# Antibody mutations against a Veillonella phage tail assembly protein

The target is a phage tail assembly protein from Veillonella, or possibly one domain of it. Its binding site is largely helical, with acidic residues around a hydrophobic patch and lysines nearby.

Target sequence: METIKLVKPIMINDKEVSELHFDFNKLTSADFFDLEQESRMLGEITPNIVWGAKYRAMVAVKACKEKIKFEDIRDLMTFKDVAKITEAAANFLQFLD

Starting antibody Fv: VH: QVQLQQSGAELVKPGASVKISCKASGYTFKSGIFNWVKQRPGKGLEWIGQIDLYDGDTNYNGKFKGKATLTADKSSSTAYMQFSSLTSEDSAVYFCARELEFDFGLLLYWGQGTTLTVSS VL: DIQMTQTTSSLSASLGDRVSISCRASQDIRKSLNWYQQKPDGTVKLLIHYASDLVSGVPSRFSGSGFGTDYSLTITNLEQEDIATYFCQQDSSDPLTFGAGTKLEIK

In silico complex, binder last:
Amino acid sequence: METIKLVKPIMINDKEVSELHFDFNKLTSADFFDLEQESRMLGEITPNIVWGAKYRAMVAVKACKEKIKFEDIRDLMTFKDVAKITEAAANFLQFLD
Amino acid sequence: QVQLQQSGAELVKPGASVKISCKASGYTFKSGIFNWVKQRPGKGLEWIGQIDLYDGDTNYNGKFKGKATLTADKSSSTAYMQFSSLTSEDSAVYFCARELEFDFGLLLYWGQGTTLTVSS
Amino acid sequence: DIQMTQTTSSLSASLGDRVSISCRASQDIRKSLNWYQQKPDGTVKLLIHYASDLVSGVPSRFSGSGFGTDYSLTITNLEQEDIATYFCQQDSSDPLTFGAGTKLEIK
């Protein structure tokens, strides 16, 4: 379980949220492939999928205890919060350079 | 390719119970959040609720709490919706739909629909 | 609950026409708006998510726009296969809610 404290609180399902809780260990091998297929359907073009910024954000969405959307990350969060969240997903994928 | 196959049409009497199934096939069949949607002519679409096939977690539209019960069988990749105490207002086409793994509420895959007719 | 209103229940148009279908939410849904197509045989598919983002494989003659409470789906160069009922749906908050649908017919 990993907790990320947001620099700026966001609204999720009409509630203000200042912390997000991630459980990356609940993700399965099926999730790896399902998320790849779905990210490609929404425009992820990075050849090595685990380096894709959208894919990393989508992995984080799936691991998040709070019902966030990819668009919450893209549109509501600060640059620093997005960086924290996508880095956490990248560390789980173990493909940081 | 993911496909959702629903059980066949049902004709039932008021007061009875019915259980509608939705079987997923394809390489994503062991995961996903499955939604149930009611369609009556002229009433549009109503969201009934959802179930996560992975852990069985459910979330219901308050209008359908106590009316519909959602369950799942991971081994057969099948989601179920059971109604009890049926009335004529429950006559509708019922869809199952699978949402995207990373974007809750976005219904990507749809079953063919199951027609339920409640008549005396 | 967020009410989704599609004031036009049906449209008639000719092949090659441009049509727009409106959808209004009872409160700001911050572009959390999806569009679905239901063919006459009852099959449903997702066309557009997040107001304007086209799903891969959907023809580019489909487009979506809007923000706040007002959204629209635009179809250009209408083809016979576009005969369907179109639904908007919000996923901004629980419960998920749909518009009543707009039936498109080709003359």

All structures and binding outcomes here are computed, not measured. Numbering runs sequentially along each chain. Binder residues are marked heavy or light, and unmarked residues belong to the target. Each variant is compared with the baseline, the best design so far.

## Heavy L100A

Does heavy L100A help or harm predicted binding? It helps. The CDR-H3 leucine packs against E38 and L42, while alanine only grazes E38. Heavy L108 gains packing on E38, so the smaller residue may let the loop settle differently. This variant becomes the baseline.

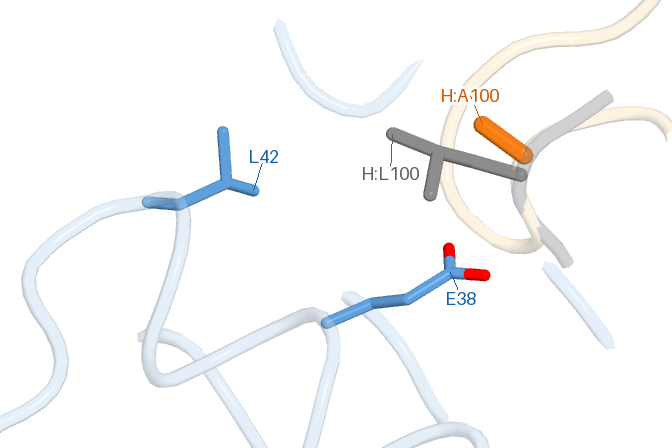
Heavy L100A beside E38 and L42, with the old side chain gray, the new one orange and target residues blue. These views use one predicted model apiece and draw its polar contacts as dashes; the discussion ignores those that don't recur across predictions.

## Heavy F104Y

Is heavy F104Y a predicted gain, a loss or neutral? A gain, and it is kept. Both rings at this CDR-H3 position lie against K67, though a backbone hydrogen bond to K69 disappears. In CDR-H2, heavy D52 and heavy Y54 now reach K26, which may contribute. The hydroxyl itself has no evident partner.

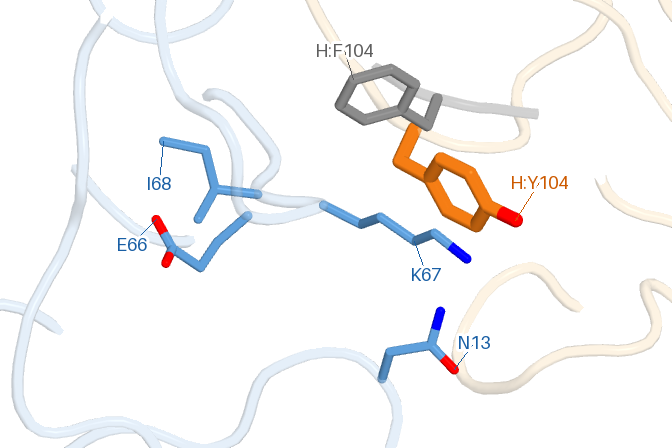
Heavy F104Y with N13, E66, K67 and I68.

## Heavy D52E and light S92P

Would swapping in heavy D52E and light S92P improve predicted binding? No, it is a setback. The longer acid in CDR-H2 loses the salt bridge to K26. Position 92 in light CDR-L3 has only glancing contacts either way, but neighboring light D91 loses its packing and backbone hydrogen bond with K69, perhaps because proline constrains the loop. Either mutation could be responsible.

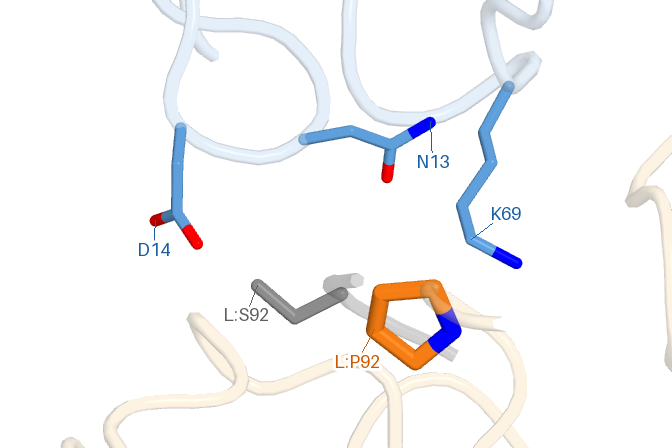
Light S92P with N13, D14 and K69.

## Heavy Y27R and heavy Y104G

Do heavy Y27R and heavy Y104G leave the target more firmly bound in the model? No, about as firmly, so the baseline stays. In CDR-H1, arginine trades the tyrosine's packing on F33 for salt bridges to D34 and E38. Glycine gives up the packing on K67, and the pose shifts. Gain and loss may cancel.

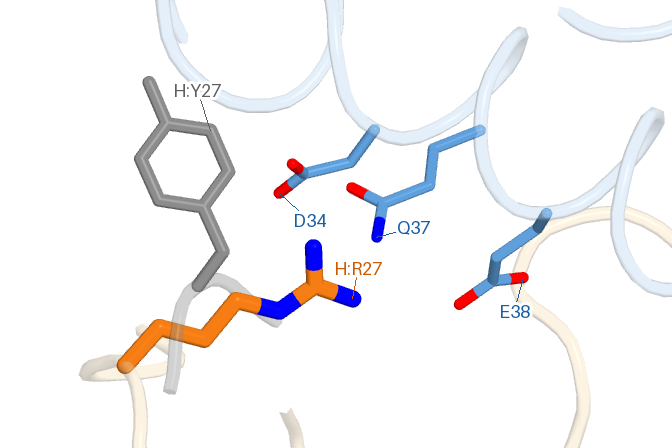
Heavy Y27R with D34, Q37 and E38, the old binder overlaid on the new pose.

## Heavy Y104D

What happens to predicted affinity with heavy Y104D? It falls sharply. The ring against K67 is gone, and the complex can no longer be modelled with confidence. Since glycine is tolerated here alongside heavy Y27R, the charge may matter too: it would extend an acidic stretch of CDR-H3 facing a largely acidic site.

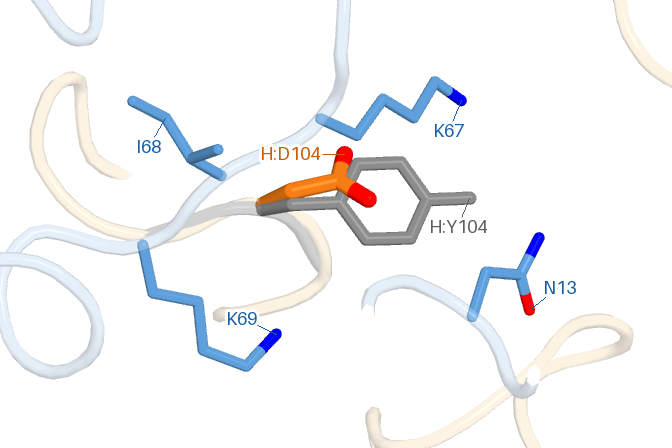
Heavy Y104D with N13, K67, I68 and K69.

## Heavy A100E

Is heavy A100E predicted to help or harm? It harms greatly, leaving no reliable pose. Alanine sits just within reach of E38, so a glutamate here probably brings two negative charges together.

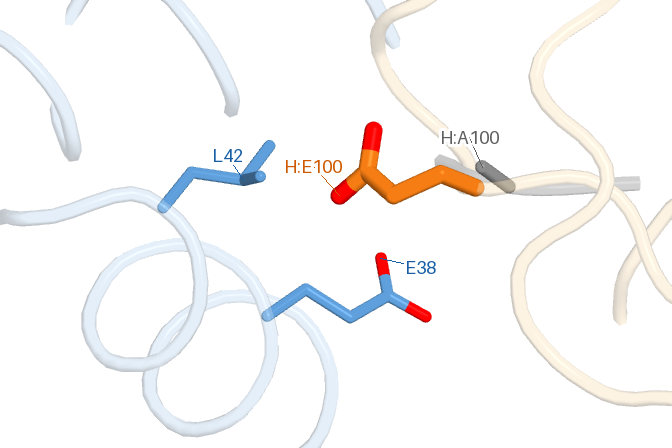
Heavy A100E with E38 and L42.

## Light D53P

Does light D53P count as a predicted gain, a loss or neutral? Neutral, and it is not kept. The CDR-L2 aspartate forms a salt bridge with R74 but also lies near E71, whereas proline makes no lasting contact. Removing an attraction and a repulsion together may leave little net change.

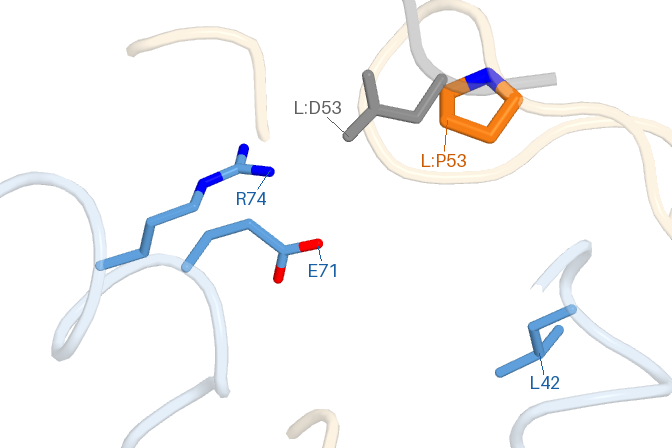
Light D53P with L42, E71 and R74.

## Heavy F29Y and light S32Y

Would heavy F29Y with light S32Y improve on the baseline's predicted binding? Yes, and both carry forward. In CDR-H1, the phenylalanine only brushes D34, while tyrosine packs on D34 and E38 and hydrogen bonds to E38. In CDR-L1, the serine scarcely reaches K69, while tyrosine packs on K69 and E71 and hydrogen bonds to both side chain and backbone of D72.

Tyrosine plausibly suits these surfaces because its ring covers long side chains while its hydroxyl bonds to acids. This variant cannot divide the credit.

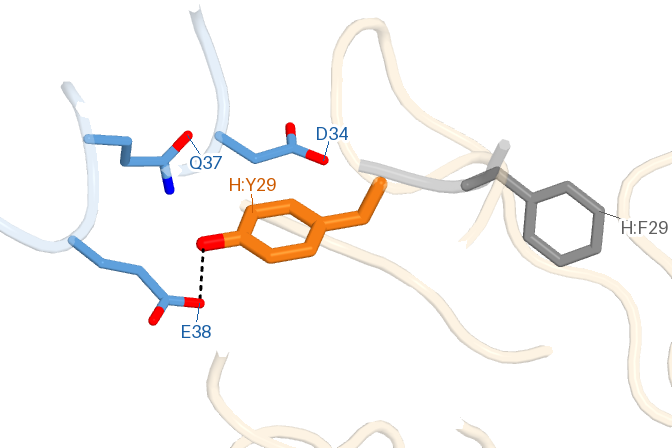
Heavy F29Y with D34, Q37 and E38, the old binder overlaid on the new pose.

## Heavy D103K and light D94Y

Is the target predicted to be held more firmly with heavy D103K and light D94Y? Yes, and this becomes the baseline. The CDR-H3 aspartate contacts K69 and the backbone of F70, but sits near the like charge of E71. Lysine gives up those contacts and forms a salt bridge with E71. In CDR-L3, tyrosine keeps the backbone hydrogen bond to N13 and adds packing on N13 and K67. Charge matching and added packing could each contribute.

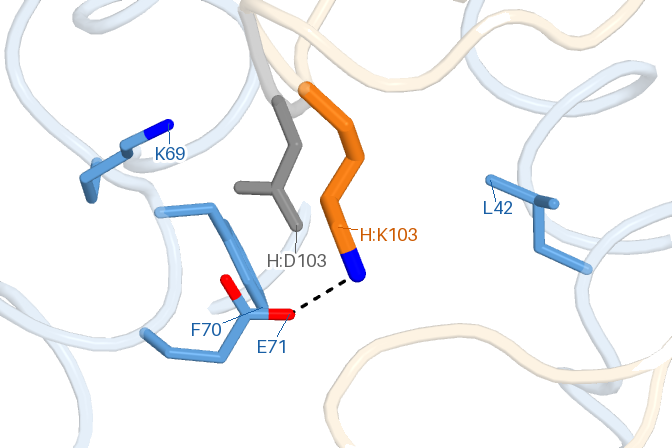
Heavy D103K with L42, K69, F70 and E71.

## Light S56Y

How does predicted affinity respond to light S56Y? It falls, so the serine stays. Both residues at this CDR-L2 position pack on M41 and bond to it backbone to backbone. The ring adds no partner, and the distant salt bridge from heavy D52 to K26 is lost, but the contacts do not clearly explain the drop.

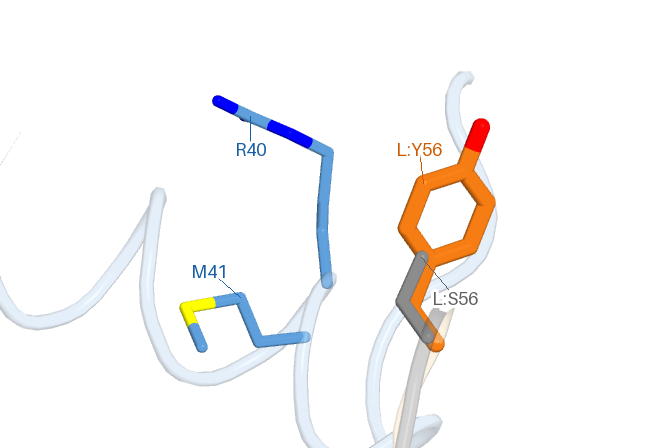
Light S56Y with R40 and M41.

## Heavy Q50D

Does heavy Q50D help or harm in the prediction? Neither, really, and the baseline stands. In CDR-H2, a hydrogen bond to K67 becomes a salt bridge, while heavy T28 loses its hydrogen bond to D34. The cost of pulling a charge out of water may offset the stronger attraction.

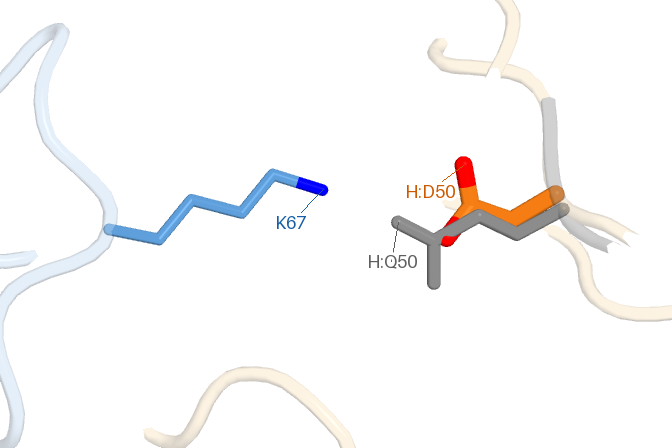
Heavy Q50D with K67.

## Light S56T

Is light S56T a gain, a loss or neutral for predicted binding? Neutral, so it is set aside. Threonine keeps the serine's contacts with M41 and adds hydrogen bonds to the backbones of R40, M41 and G43. These may merely replace bonds to water.

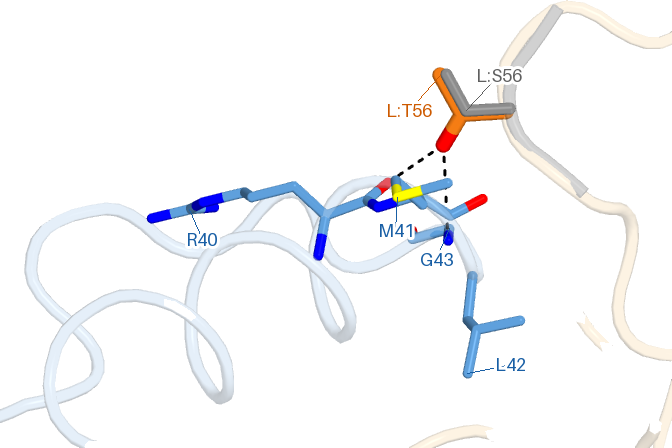
Light S56T with R40, M41, L42 and G43.

## Light Y32G

Would light Y32G be a predicted improvement? No, it is a major setback. Glycine removes the packing on K69, E71 and D72 and the hydrogen bonds to D72. Nearby light R30 also loses its salt bridge to D72. This single mutation suggests that the tyrosine anchors CDR-L1, although glycine's flexibility may add to the damage.

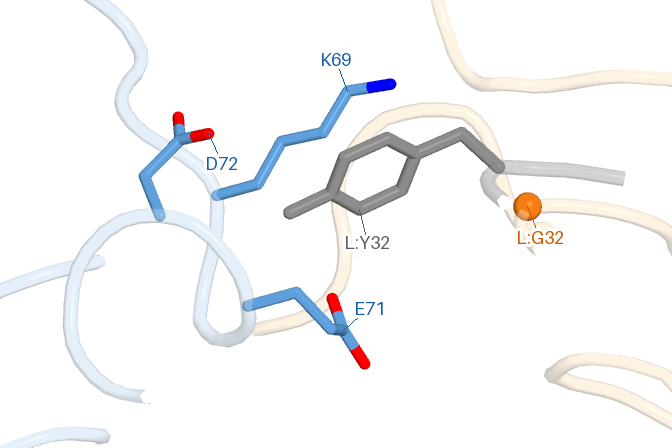
Light Y32G with K69, E71 and D72.

## Heavy R98Y and light S93G

Do heavy R98Y and light S93G give a firmer predicted hold? No, a weaker one, and both are dropped. At the base of CDR-H3, tyrosine cannot replace arginine's salt bridge to E38. In CDR-L3, glycine loses serine's packing on N13 and hydrogen bond to D14. Either loss might explain the decline.

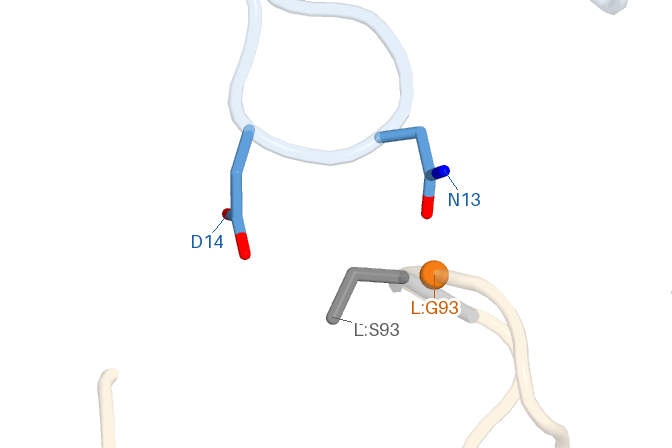
Light S93G with N13 and D14.

## Heavy A100H and heavy L108Y

What do heavy A100H and heavy L108Y do to predicted affinity? It holds steady, and the baseline remains. In CDR-H3, histidine, like alanine, only skims E38, and tyrosine loses the leucine's packing on E38 and M41. The pose shifts, bringing heavy Y54 against D23 and N25 and heavy D55 into a salt bridge with K65, which may compensate.

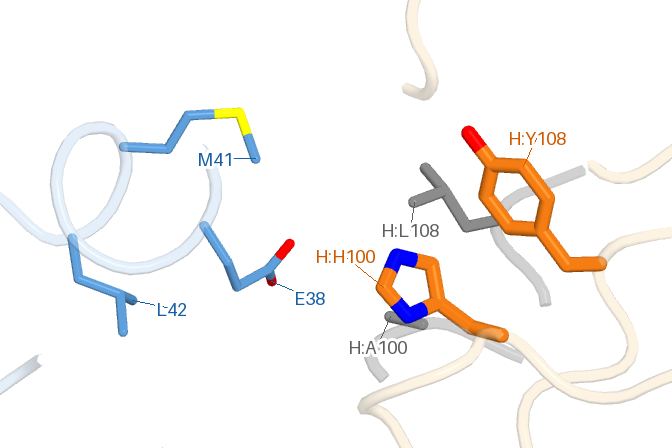
Heavy A100H and heavy L108Y with E38, M41 and L42.

## The resulting design

The best design combines heavy F29Y, L100A, D103K and F104Y with light S32Y and D94Y. Its predicted binding is far better than that of the start, and its interface is modelled with confidence.

Final sequence: VH: QVQLQQSGAELVKPGASVKISCKASGYTYKSGIFNWVKQRPGKGLEWIGQIDLYDGDTNYNGKFKGKATLTADKSSSTAYMQFSSLTSEDSAVYFCAREAEFKYGLLLYWGQGTTLTVSS VL: DIQMTQTTSSLSASLGDRVSISCRASQDIRKYLNWYQQKPDGTVKLLIHYASDLVSGVPSRFSGSGFGTDYSLTITNLEQEDIATYFCQQDSSYPLTFGAGTKLEIK

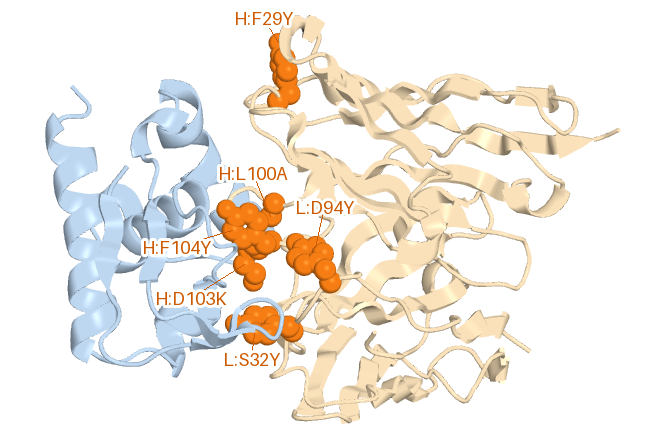
The final complex, with the target pale blue, the binder pale orange and mutated side chains as orange spheres.

## What this target wants

The predictions favor a hydrophobic core with well-matched polar contacts around it. Heavy F102, never mutated here, packs into the patch formed by L35, L42, M58, V61 and F70. Light Y32 has the clearest support as an anchor, suggesting that the surface around K69, E71 and D72 wants a ring that can also hydrogen bond. Tyrosine is favored at heavy 104 against K67, and it fits at light 94 beside N13. Heavy Y29 is less certain, as its contacts do not persist in the final model.

The best model pairs heavy K103 with E71, heavy R98 with E38 and heavy D52 with K26, though no variant tests these alone. The predictions prefer alanine to leucine at heavy 100, and serine or threonine at light 56. They argue against acids at heavy 100 and 104, tyrosine at light 56, and stripping the ring from light 32. An extra hydrogen bond or salt bridge does not by itself ensure better predicted binding.